The starting design is a 116-residue nanobody (VHH) paired with ferrous iron transporter B from Campylobacterales, and the modelling finds no reliable way for it to sit on that target. Every structure and binding effect here is computed, and none of these binders has been made or measured.

Target sequence: MKKIKIALVGQPNVGKSLLINALCKANMKVGNFSGVTIEKASAKTFYKNYEFEVIDLPGTYSLDGYSEEEKITRHFLNQNDYDVIVNVLDATNLERNLILSAELLSLNKKMLLALNMCDEAKKEGIELDTSILSQEFQSQVVEISAKTKENLELLLQKIIILFESKFIPRSQFYTPLCEKSPEKEDLLYL

Starting nanobody: EVKLVESGGGLVQPGGSLRLSCAASGSNFRIYFMGWYRQTPGKQRDLVADIAYNGDTDYGDSVKGRFTISRDNTKNTVYLQMNSLKPEDTAVYYCYGVTEFGDEYWGQGTQVTVSS

A model of the two together, with the target as the first chain:
Amino acid sequence: MKKIKIALVGQPNVGKSLLINALCKANMKVGNFSGVTIEKASAKTFYKNYEFEVIDLPGTYSLDGYSEEEKITRHFLNQNDYDVIVNVLDATNLERNLILSAELLSLNKKMLLALNMCDEAKKEGIELDTSILSQEFQSQVVEISAKTKENLELLLQKIIILFESKFIPRSQFYTPLCEKSPEKEDLLYL
Amino acid sequence: EVKLVESGGGLVQPGGSLRLSCAASGSNFRIYFMGWYRQTPGKQRDLVADIAYNGDTDYGDSVKGRFTISRDNTKNTVYLQMNSLKPEDTAVYYCYGVTEFGDEYWGQGTQVTVSS
């Protein structure tokens, strides 16, 4: 059975905890990140011939911040103790959420975007064009609802595809060999 | 644009066999998962079988041991051999593909009818 370690990343209040509960159901494992008192939560789920370990990182608005949560998230993501990043975004407030997504893209790690709360976005009349986002972030995009469990199987399928792929998402604004990230403001003009 | 074209559906007696095929066209990239879902009126689509580009297979519980999925990666084509067909296998069978970039595609569906 192959194992996939997922770094679950997103801004506060995007529904990360509800998503991990919906995916994993029962086996939350709670501890602390090494050397600090900030809670580390992980859980396991199984789909097809894969064991998924979902590591719930602290909610953060930016990787450049000075809070303990932001430092822990940045430090963890700069290590190689995970296979893929799943960036959870709030579809009802997409522009704000995409700032973090742009910073994650600069890490040159396997990444996908999970647009959560799509049921609420539809009710609010918010129209989502996931093909534009996928092109801009060179990343898979999936619309989900942790609340209704919509598209959670598709999310797991996309994680498998990403894990097995040789492809690493790159910003459309830069070549894959460029180490500079796009400026946060540049992504707001999408 | 990826297009999935199913063939091989039809009417068959209980205990009979059918072979479905589905060819993907319009793509120079890999279709990582290929397979079939089926749907009866008023119900959700259920997984019948799929096969990953690496050959890993997955089957719905009701078809294990009776159905066999295979693929030809050079032709982007997937095959479903359906043996020992039962009336409860009657459904519209939809070809399904997910590209190596995560894009999901569906075929038009082909009717399979198993009746005495």
């Amino acid at each position: 059975m192959k194992k996939i370690k997922i770094a679950l990343v997103g801004q506060p209040n995007v529904g990360k905890s509800l998503l991990i509960n919906a995916l994993c159901k029962a086996n939350m494992k709670v501890g602390n990140f090494s050397g600090v008192t900030i809670e580390k939560a992980s859980a396991k789920t199984f789909y097809k011939n894969y064991e998924f370990e979902v590591i719930d990182l602290p909610g953060t608005y930016s990787l450049d911040g000075y809070s303990e949560e932001e430092k822990i998230t940045r430090h963890f993501l700069n290590q190689n103790d995970y296979d893929v990043i799943v960036n959870v975004l709030d579809a009802t407030n997409l522009e704000r959420n995409l700032i973090l997504s742009a910073e994650l893209l600069s890490l040159n790690k396997k990444m996908l975007l999970a647009l959560n709360m799509c049921d609420e976005a539809k009710k609010e009349g918010i129209e989502l064009d996931t093909s534009i986002l996928s092109q801009e972030f060179q990343s898979q995009v999936v619309e989900i609802s942790a609340k209704t469990k919509e598209n959670l199987e598709l999310l797991l399928q996309k994680i498998i595809i990403l894990f097995e792929s040789k492809f690493i998402p790159r910003s459309q604004f830069y070549t894959p060999l460029c180490e500079k990230s796009p400026e946060k403001e540049d992504l707001l003009y999408l | 644009e990826v297009k999935l074209v199913e063939s091989g559906g039809g009417l068959v007696q209980p205990g009979g066999s059918l072979r479905l095929s589905c060819a993907a066209s319009g793509s120079n990239f890999r279709i990582y998962f290929m397979g079939w879902y089926r749907q009866t009126p008023g119900k959700q689509r259920d997984l019948v079988a799929d096969i990953a580009y690496n050959g890993d297979t997955d089957y719905g519980d009701s078809v294990k041991g009776r159905f066999t999925i295979s693929r030809d990666n050079t032709k982007n084509t997937v095959y479903l051999q359906m043996n020992s067909l039962k009336p409860e296998d009657t459904a519209v069978y939809y070809c399904y593909g997910v590209t190596e970039f995560g894009d999901e595609y569906w075929g038009q569906g082909t009717q399979v009818t198993v009746s005495s």

Residues are numbered sequentially along each chain, not by an antibody scheme. Each round makes one or more replacements in the template, the best design so far, and is judged against it.

Round 1. The G102→R variant and the template are predicted to bind the target about equally. True or false?

Result: False; the variant is predicted to bind worse. The replacement puts a long, positive side chain into the binder's CDR3 where flexible glycine was. Neither version settles on the target, so no contact explains the drop.

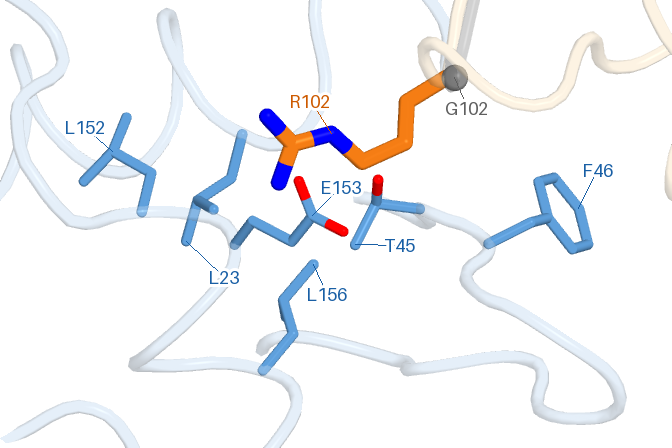
G102→R near target L23, F46, E153 and L156, with the old side chain in gray, the new one in orange and target residues in blue. The close-ups each come from a single predicted structure, whose polar contacts are dashed; the discussion ignores those that don't recur across predictions.

Round 2. Is predicted binding gained or reduced with Y32→V?

Result: Reduced. A large aromatic residue in the binder's CDR1 gives way to a small, branched one. With the binder's placement uncertain before and after, the cause is unknown.

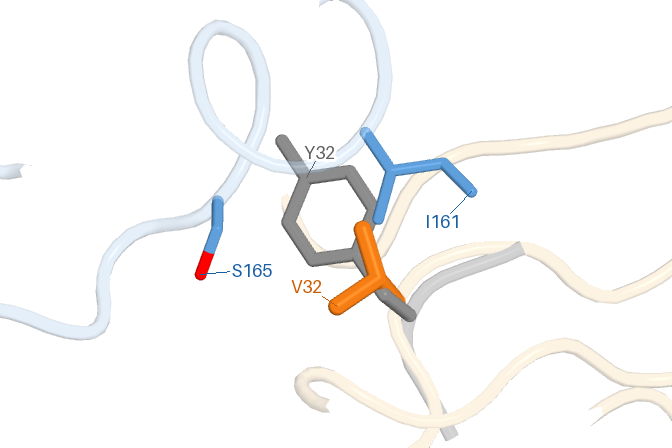
Y32→V with target I161 and S165.

Round 3. Would you expect E100→F/G102→Q to damage the interface?

Result: Yes, predicted binding suffers. CDR3 trades a negative charge for an aromatic ring, and its glycine for a polar amide. No dependable binding position emerges, and the two effects cannot be separated.

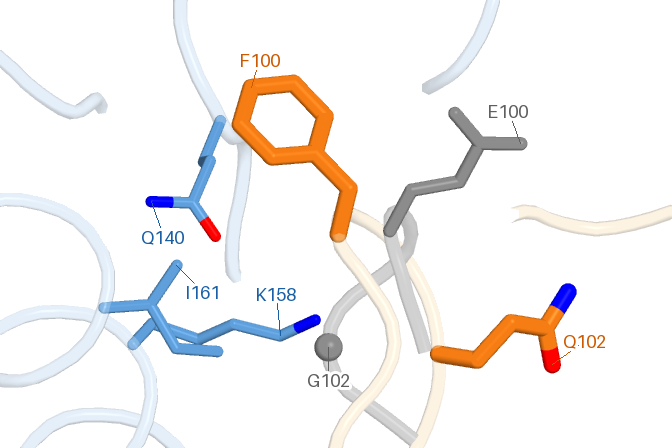
E100→F/G102→Q with target Q140, K158 and I161.

Round 4. What does D58→A/Y96→F/G102→H do to predicted affinity for the target?

Result: It lowers it. The binder loses a carboxylate in CDR2, while CDR3 loses a hydroxyl and gains an imidazole ring. Its placement remains unresolved. Every variant so far that replaces G102 has fallen behind, which may mean the loop benefits from glycine's flexibility.

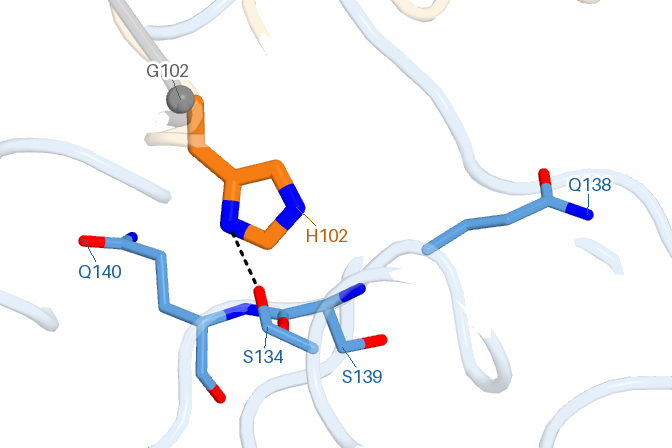
G102→H with target S134, Q138, S139 and Q140.

Round 5. The F33→M variant and the template bind about equally in the model. True or false?

Result: False; modelled binding is weaker. Methionine keeps this CDR1 position hydrophobic but exchanges a flat, rigid ring for a flexible chain. Shape may matter here, though there are no trustworthy contacts to confirm it.

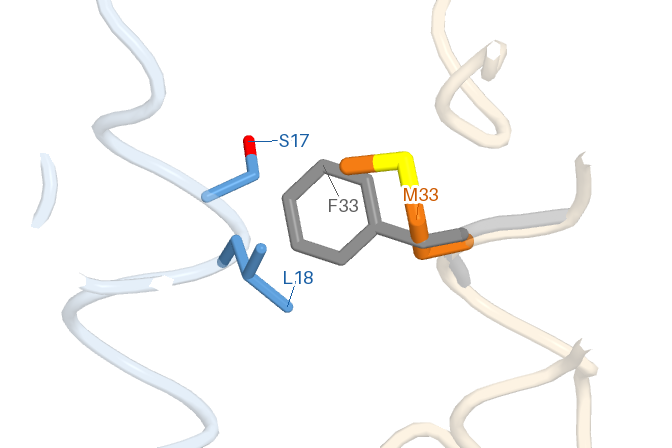
F33→M with target S17 and L18.

Round 6. Is computed binding gained or reduced with D56→Y/T99→D/E100→L?

Result: Reduced. Acidic residues in CDR2 and CDR3 become aromatic and aliphatic, and a new acid appears at binder position 99. The binder still finds no definite seat, so the loss has no structural explanation.

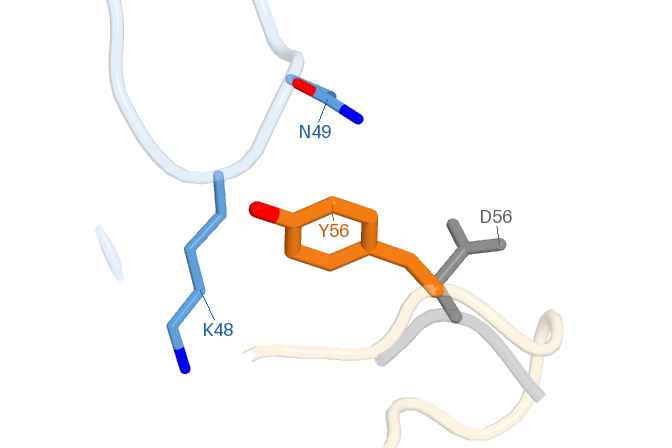
D56→Y with target K48 and N49.

Round 7. Can you tell whether Y32→R/D58→G/Y96→K damages the interface?

Result: Yes, binding is expected to suffer. These replacements, one in each CDR, make the binder markedly more positive and remove two aromatic rings. Without a settled complex, either change could be responsible.

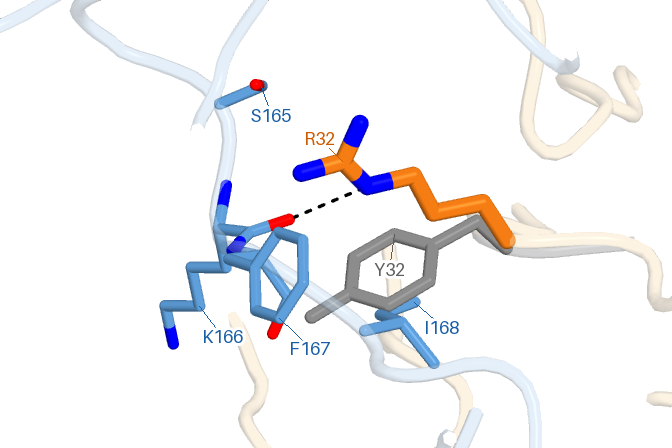
Y32→R with target S165, K166, F167 and I168.

Round 8. What does D56→A/V98→A do to modelled affinity?

Result: It lowers it. Shortening both side chains to alanine removes a charge from CDR2 and hydrophobic bulk from CDR3. Again there are no reliable contacts to compare, and the starting design remains the template.

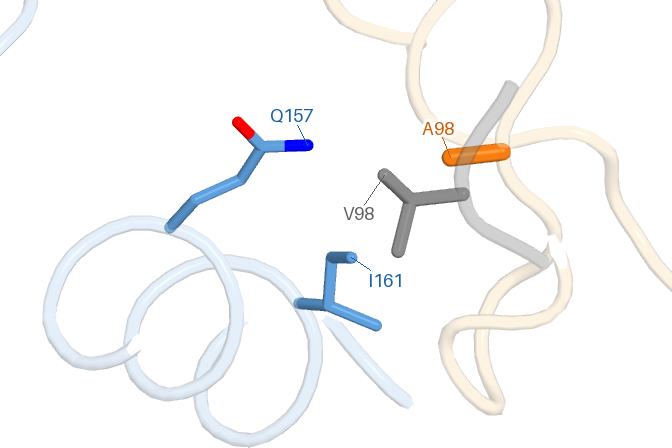
V98→A with target Q157 and I161.

Round 9. The Y96→F/V98→L variant and the template are predicted to bind about equally. True or false?

Result: False; the variant is predicted to bind better and becomes the template. The previously unplaced binder now sits against a target helix. In CDR3, L98 packs against target Q157 and I161, while F96 grazes Q157.

Those target residues are about one helical turn apart and so share a face. Leucine reaches farther than valine and plausibly covers both the hydrophobic I161 and the carbon stem of Q157. Neither replacement is tested alone, however, and Y96→F also appears in the unsuccessful round 4, so the credit belongs to the pair.

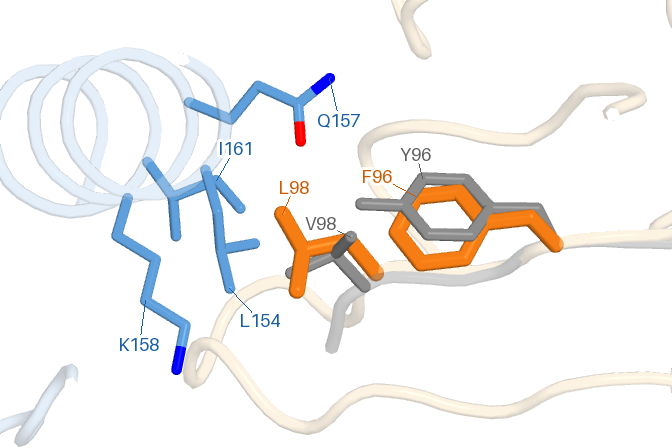
Y96→F/V98→L with target L154, Q157, K158 and I161.

Round 10. Is predicted binding gained or reduced with L98→F?

Result: Reduced, and by a lot. Binder L98 rests on target Q157 and I161, but with phenylalanine in its place the complex no longer has a dependable arrangement. Both side chains are hydrophobic, so the likely problem is a ring too broad or rigid for the space. Together with the weaker valine and alanine designs, this suggests a preference for leucine's size and shape. The template keeps L98.

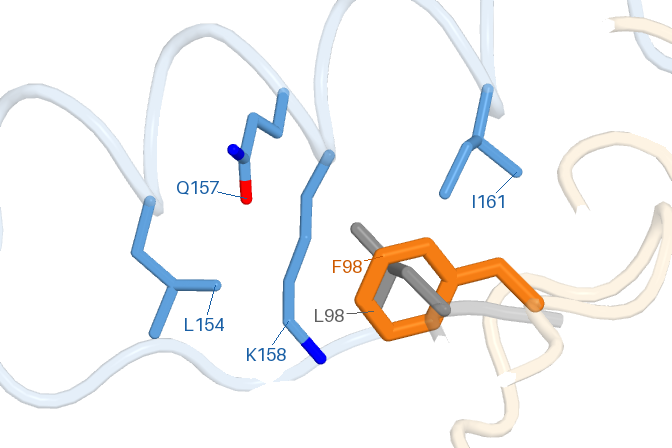
L98→F with target L154, Q157, K158 and I161.

Round 11. Would you expect F101→V to damage the interface?

Result: No, predicted binding benefits, and V101 joins the template. This CDR3 residue only brushes target Q140 and I161, both as phenylalanine and as valine. The contacts therefore do not account for the gain. Perhaps a smaller side chain at the rim lets the loop settle more easily.

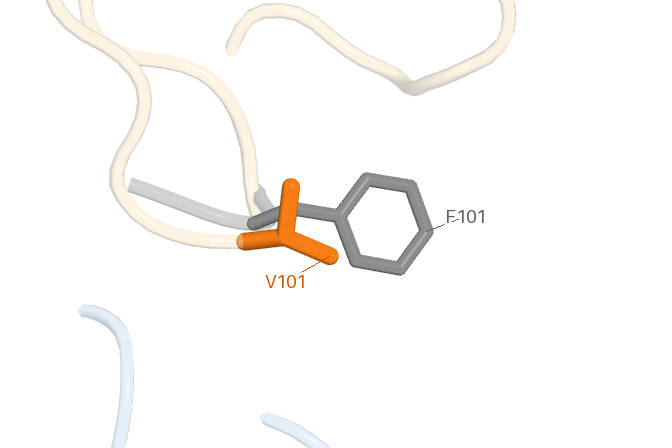
F101→V, with no target residue near enough to draw.

Round 12. What does Y32→V/I51→D/A52→S do to computed affinity?

Result: It raises it, and all three replacements enter the template. In CDR1, Y32 lies against target I161 and E164, whereas V32 keeps only the hydrophobic contact with I161. In CDR2, position 51 has no lasting target contact as either isoleucine or aspartate. Position 52 goes from no consistent contact to a light touch on target K48.

The interface also shifts elsewhere. Binder framework residue Q44 gains hydrogen bonds to target T148, including its backbone, and packs against target E150. Meanwhile the binder gives up the hydrogen bond from its Y37 to target Q157, the salt bridge from its D58 to target K48, and the packing of its L98 on target L154.

This suggests the binder reseats itself, with a net benefit that cannot be assigned to one replacement. Y32→V alone is unfavorable in round 2, so its effect may depend on the surrounding sequence, or its partners may outweigh its cost.

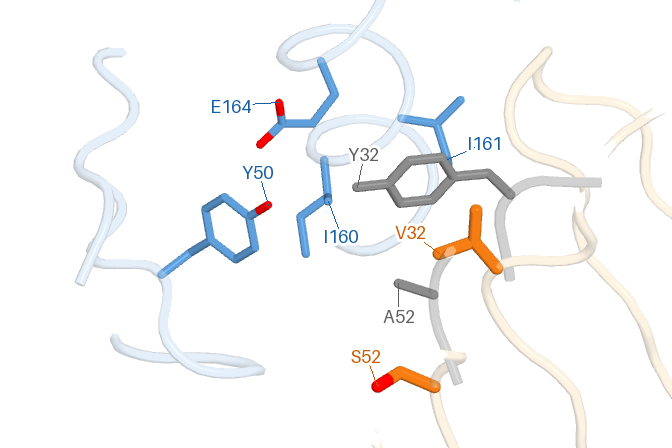
Y32→V and A52→S with target Y50, I160, I161 and E164.

Round 13. The N28→I variant and the template bind about equally in the model. True or false?

Result: True, predicted binding is about the same. This CDR1 position makes no persistent contact with the target as either asparagine or isoleucine. Added hydrophobic surface probably offers little when it has nothing to pack against, and the template keeps N28.

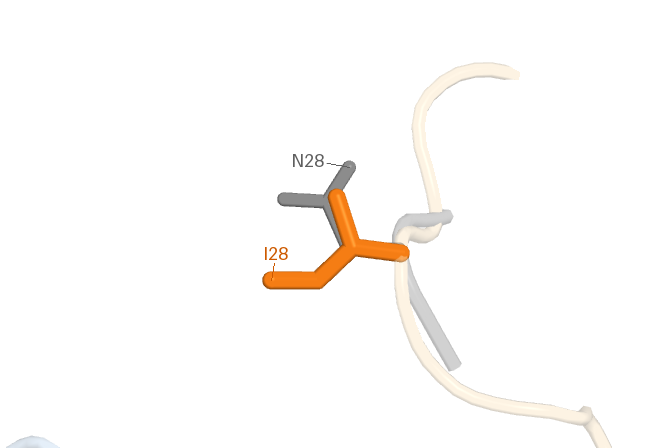
N28→I, with no target residue in drawing range.

Round 14. Is modelled binding gained or reduced with D58→V/T99→E/V101→E?

Result: Sharply reduced. In the template, CDR2 residue D58 lightly touches target Y47, K48 and E153, while CDR3 residues T99 and V101 skim target I161. The variant has no well-defined place on the target.

Setting new carboxylates beside a hydrophobic isoleucine could be costly, since charged groups prefer to stay in water. Removing an acid near target K48 could also hurt. The individual effects are unknown, and the template stands.

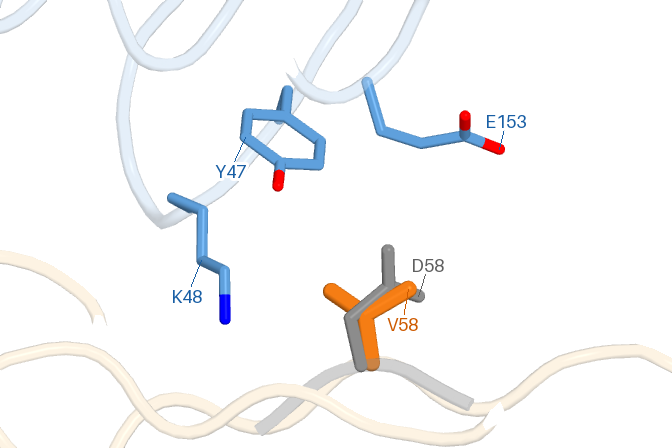
D58→V with target Y47, K48 and E153.

Round 15. Can you tell whether F33→L/E100→D/G102→D damages the interface?

Result: Yes, predicted binding suffers badly. The template's F33, in CDR1, packs against target K48, Q157, I160 and I161, spanning a loop and the helix. In CDR3, E100 grazes target I161, and G102 grazes target Q140, K158 and I161. After the replacements, the binder cannot be placed reliably.

Leucine may cover this patch less well than an aromatic ring, in keeping with the loss for methionine in round 5. Aspartate at 102 also restricts the backbone and puts a charge near target I161. Either could contribute, as could shortening E100.

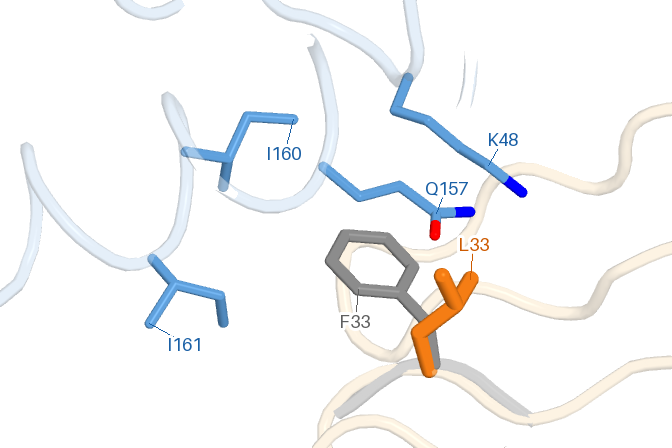
F33→L with target K48, Q157, I160 and I161.

The best design overall is the template from round 12, carrying Y32→V/I51→D/A52→S/Y96→F/V98→L/F101→V. It is predicted to bind far better than the starting design, although confidence in its modelled interface is only moderate.

Final nanobody: EVKLVESGGGLVQPGGSLRLSCAASGSNFRIVFMGWYRQTPGKQRDLVADDSYNGDTDYGDSVKGRFTISRDNTKNTVYLQMNSLKPEDTAVYYCFGLTEVGDEYWGQGTQVTVSS

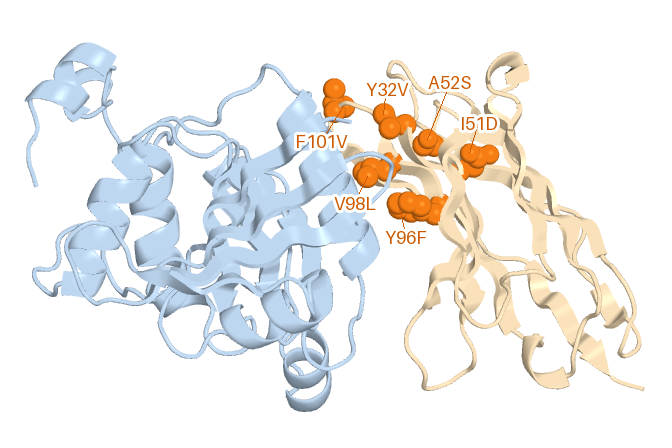
The whole final complex, with the target in pale blue, the binder in pale orange and side chains that differ from the start as orange spheres.

On this target, the predictions favor well-fitted hydrophobic side chains over the helix face formed by Q157, I160 and I161. The binder supplies an aromatic ring at F33 and a medium-sized aliphatic chain at L98, which also reaches target K158. Binder V32 on target I161 and binder F96 on target Q157 extend that patch.

Around it, the predictions favor acidic and polar partners, though these are read from the model and never tested singly. Binder D50 forms a salt bridge with target K48 and a hydrogen bond with Q157. Binder D56 makes a backbone hydrogen bond with target K48 and also bonds to N49, while binder E104 forms a salt bridge with target K158. The framework contributes too, with Q44 engaging target T148 and E150, and L47 packing on target E153.

The predictions favor valine over phenylalanine at binder position 101 and keeping glycine at 102. They argue against an aromatic ring at 98, against giving up the ring at 33 and, more tentatively, against adding negative charge to CDR3 beside target I161.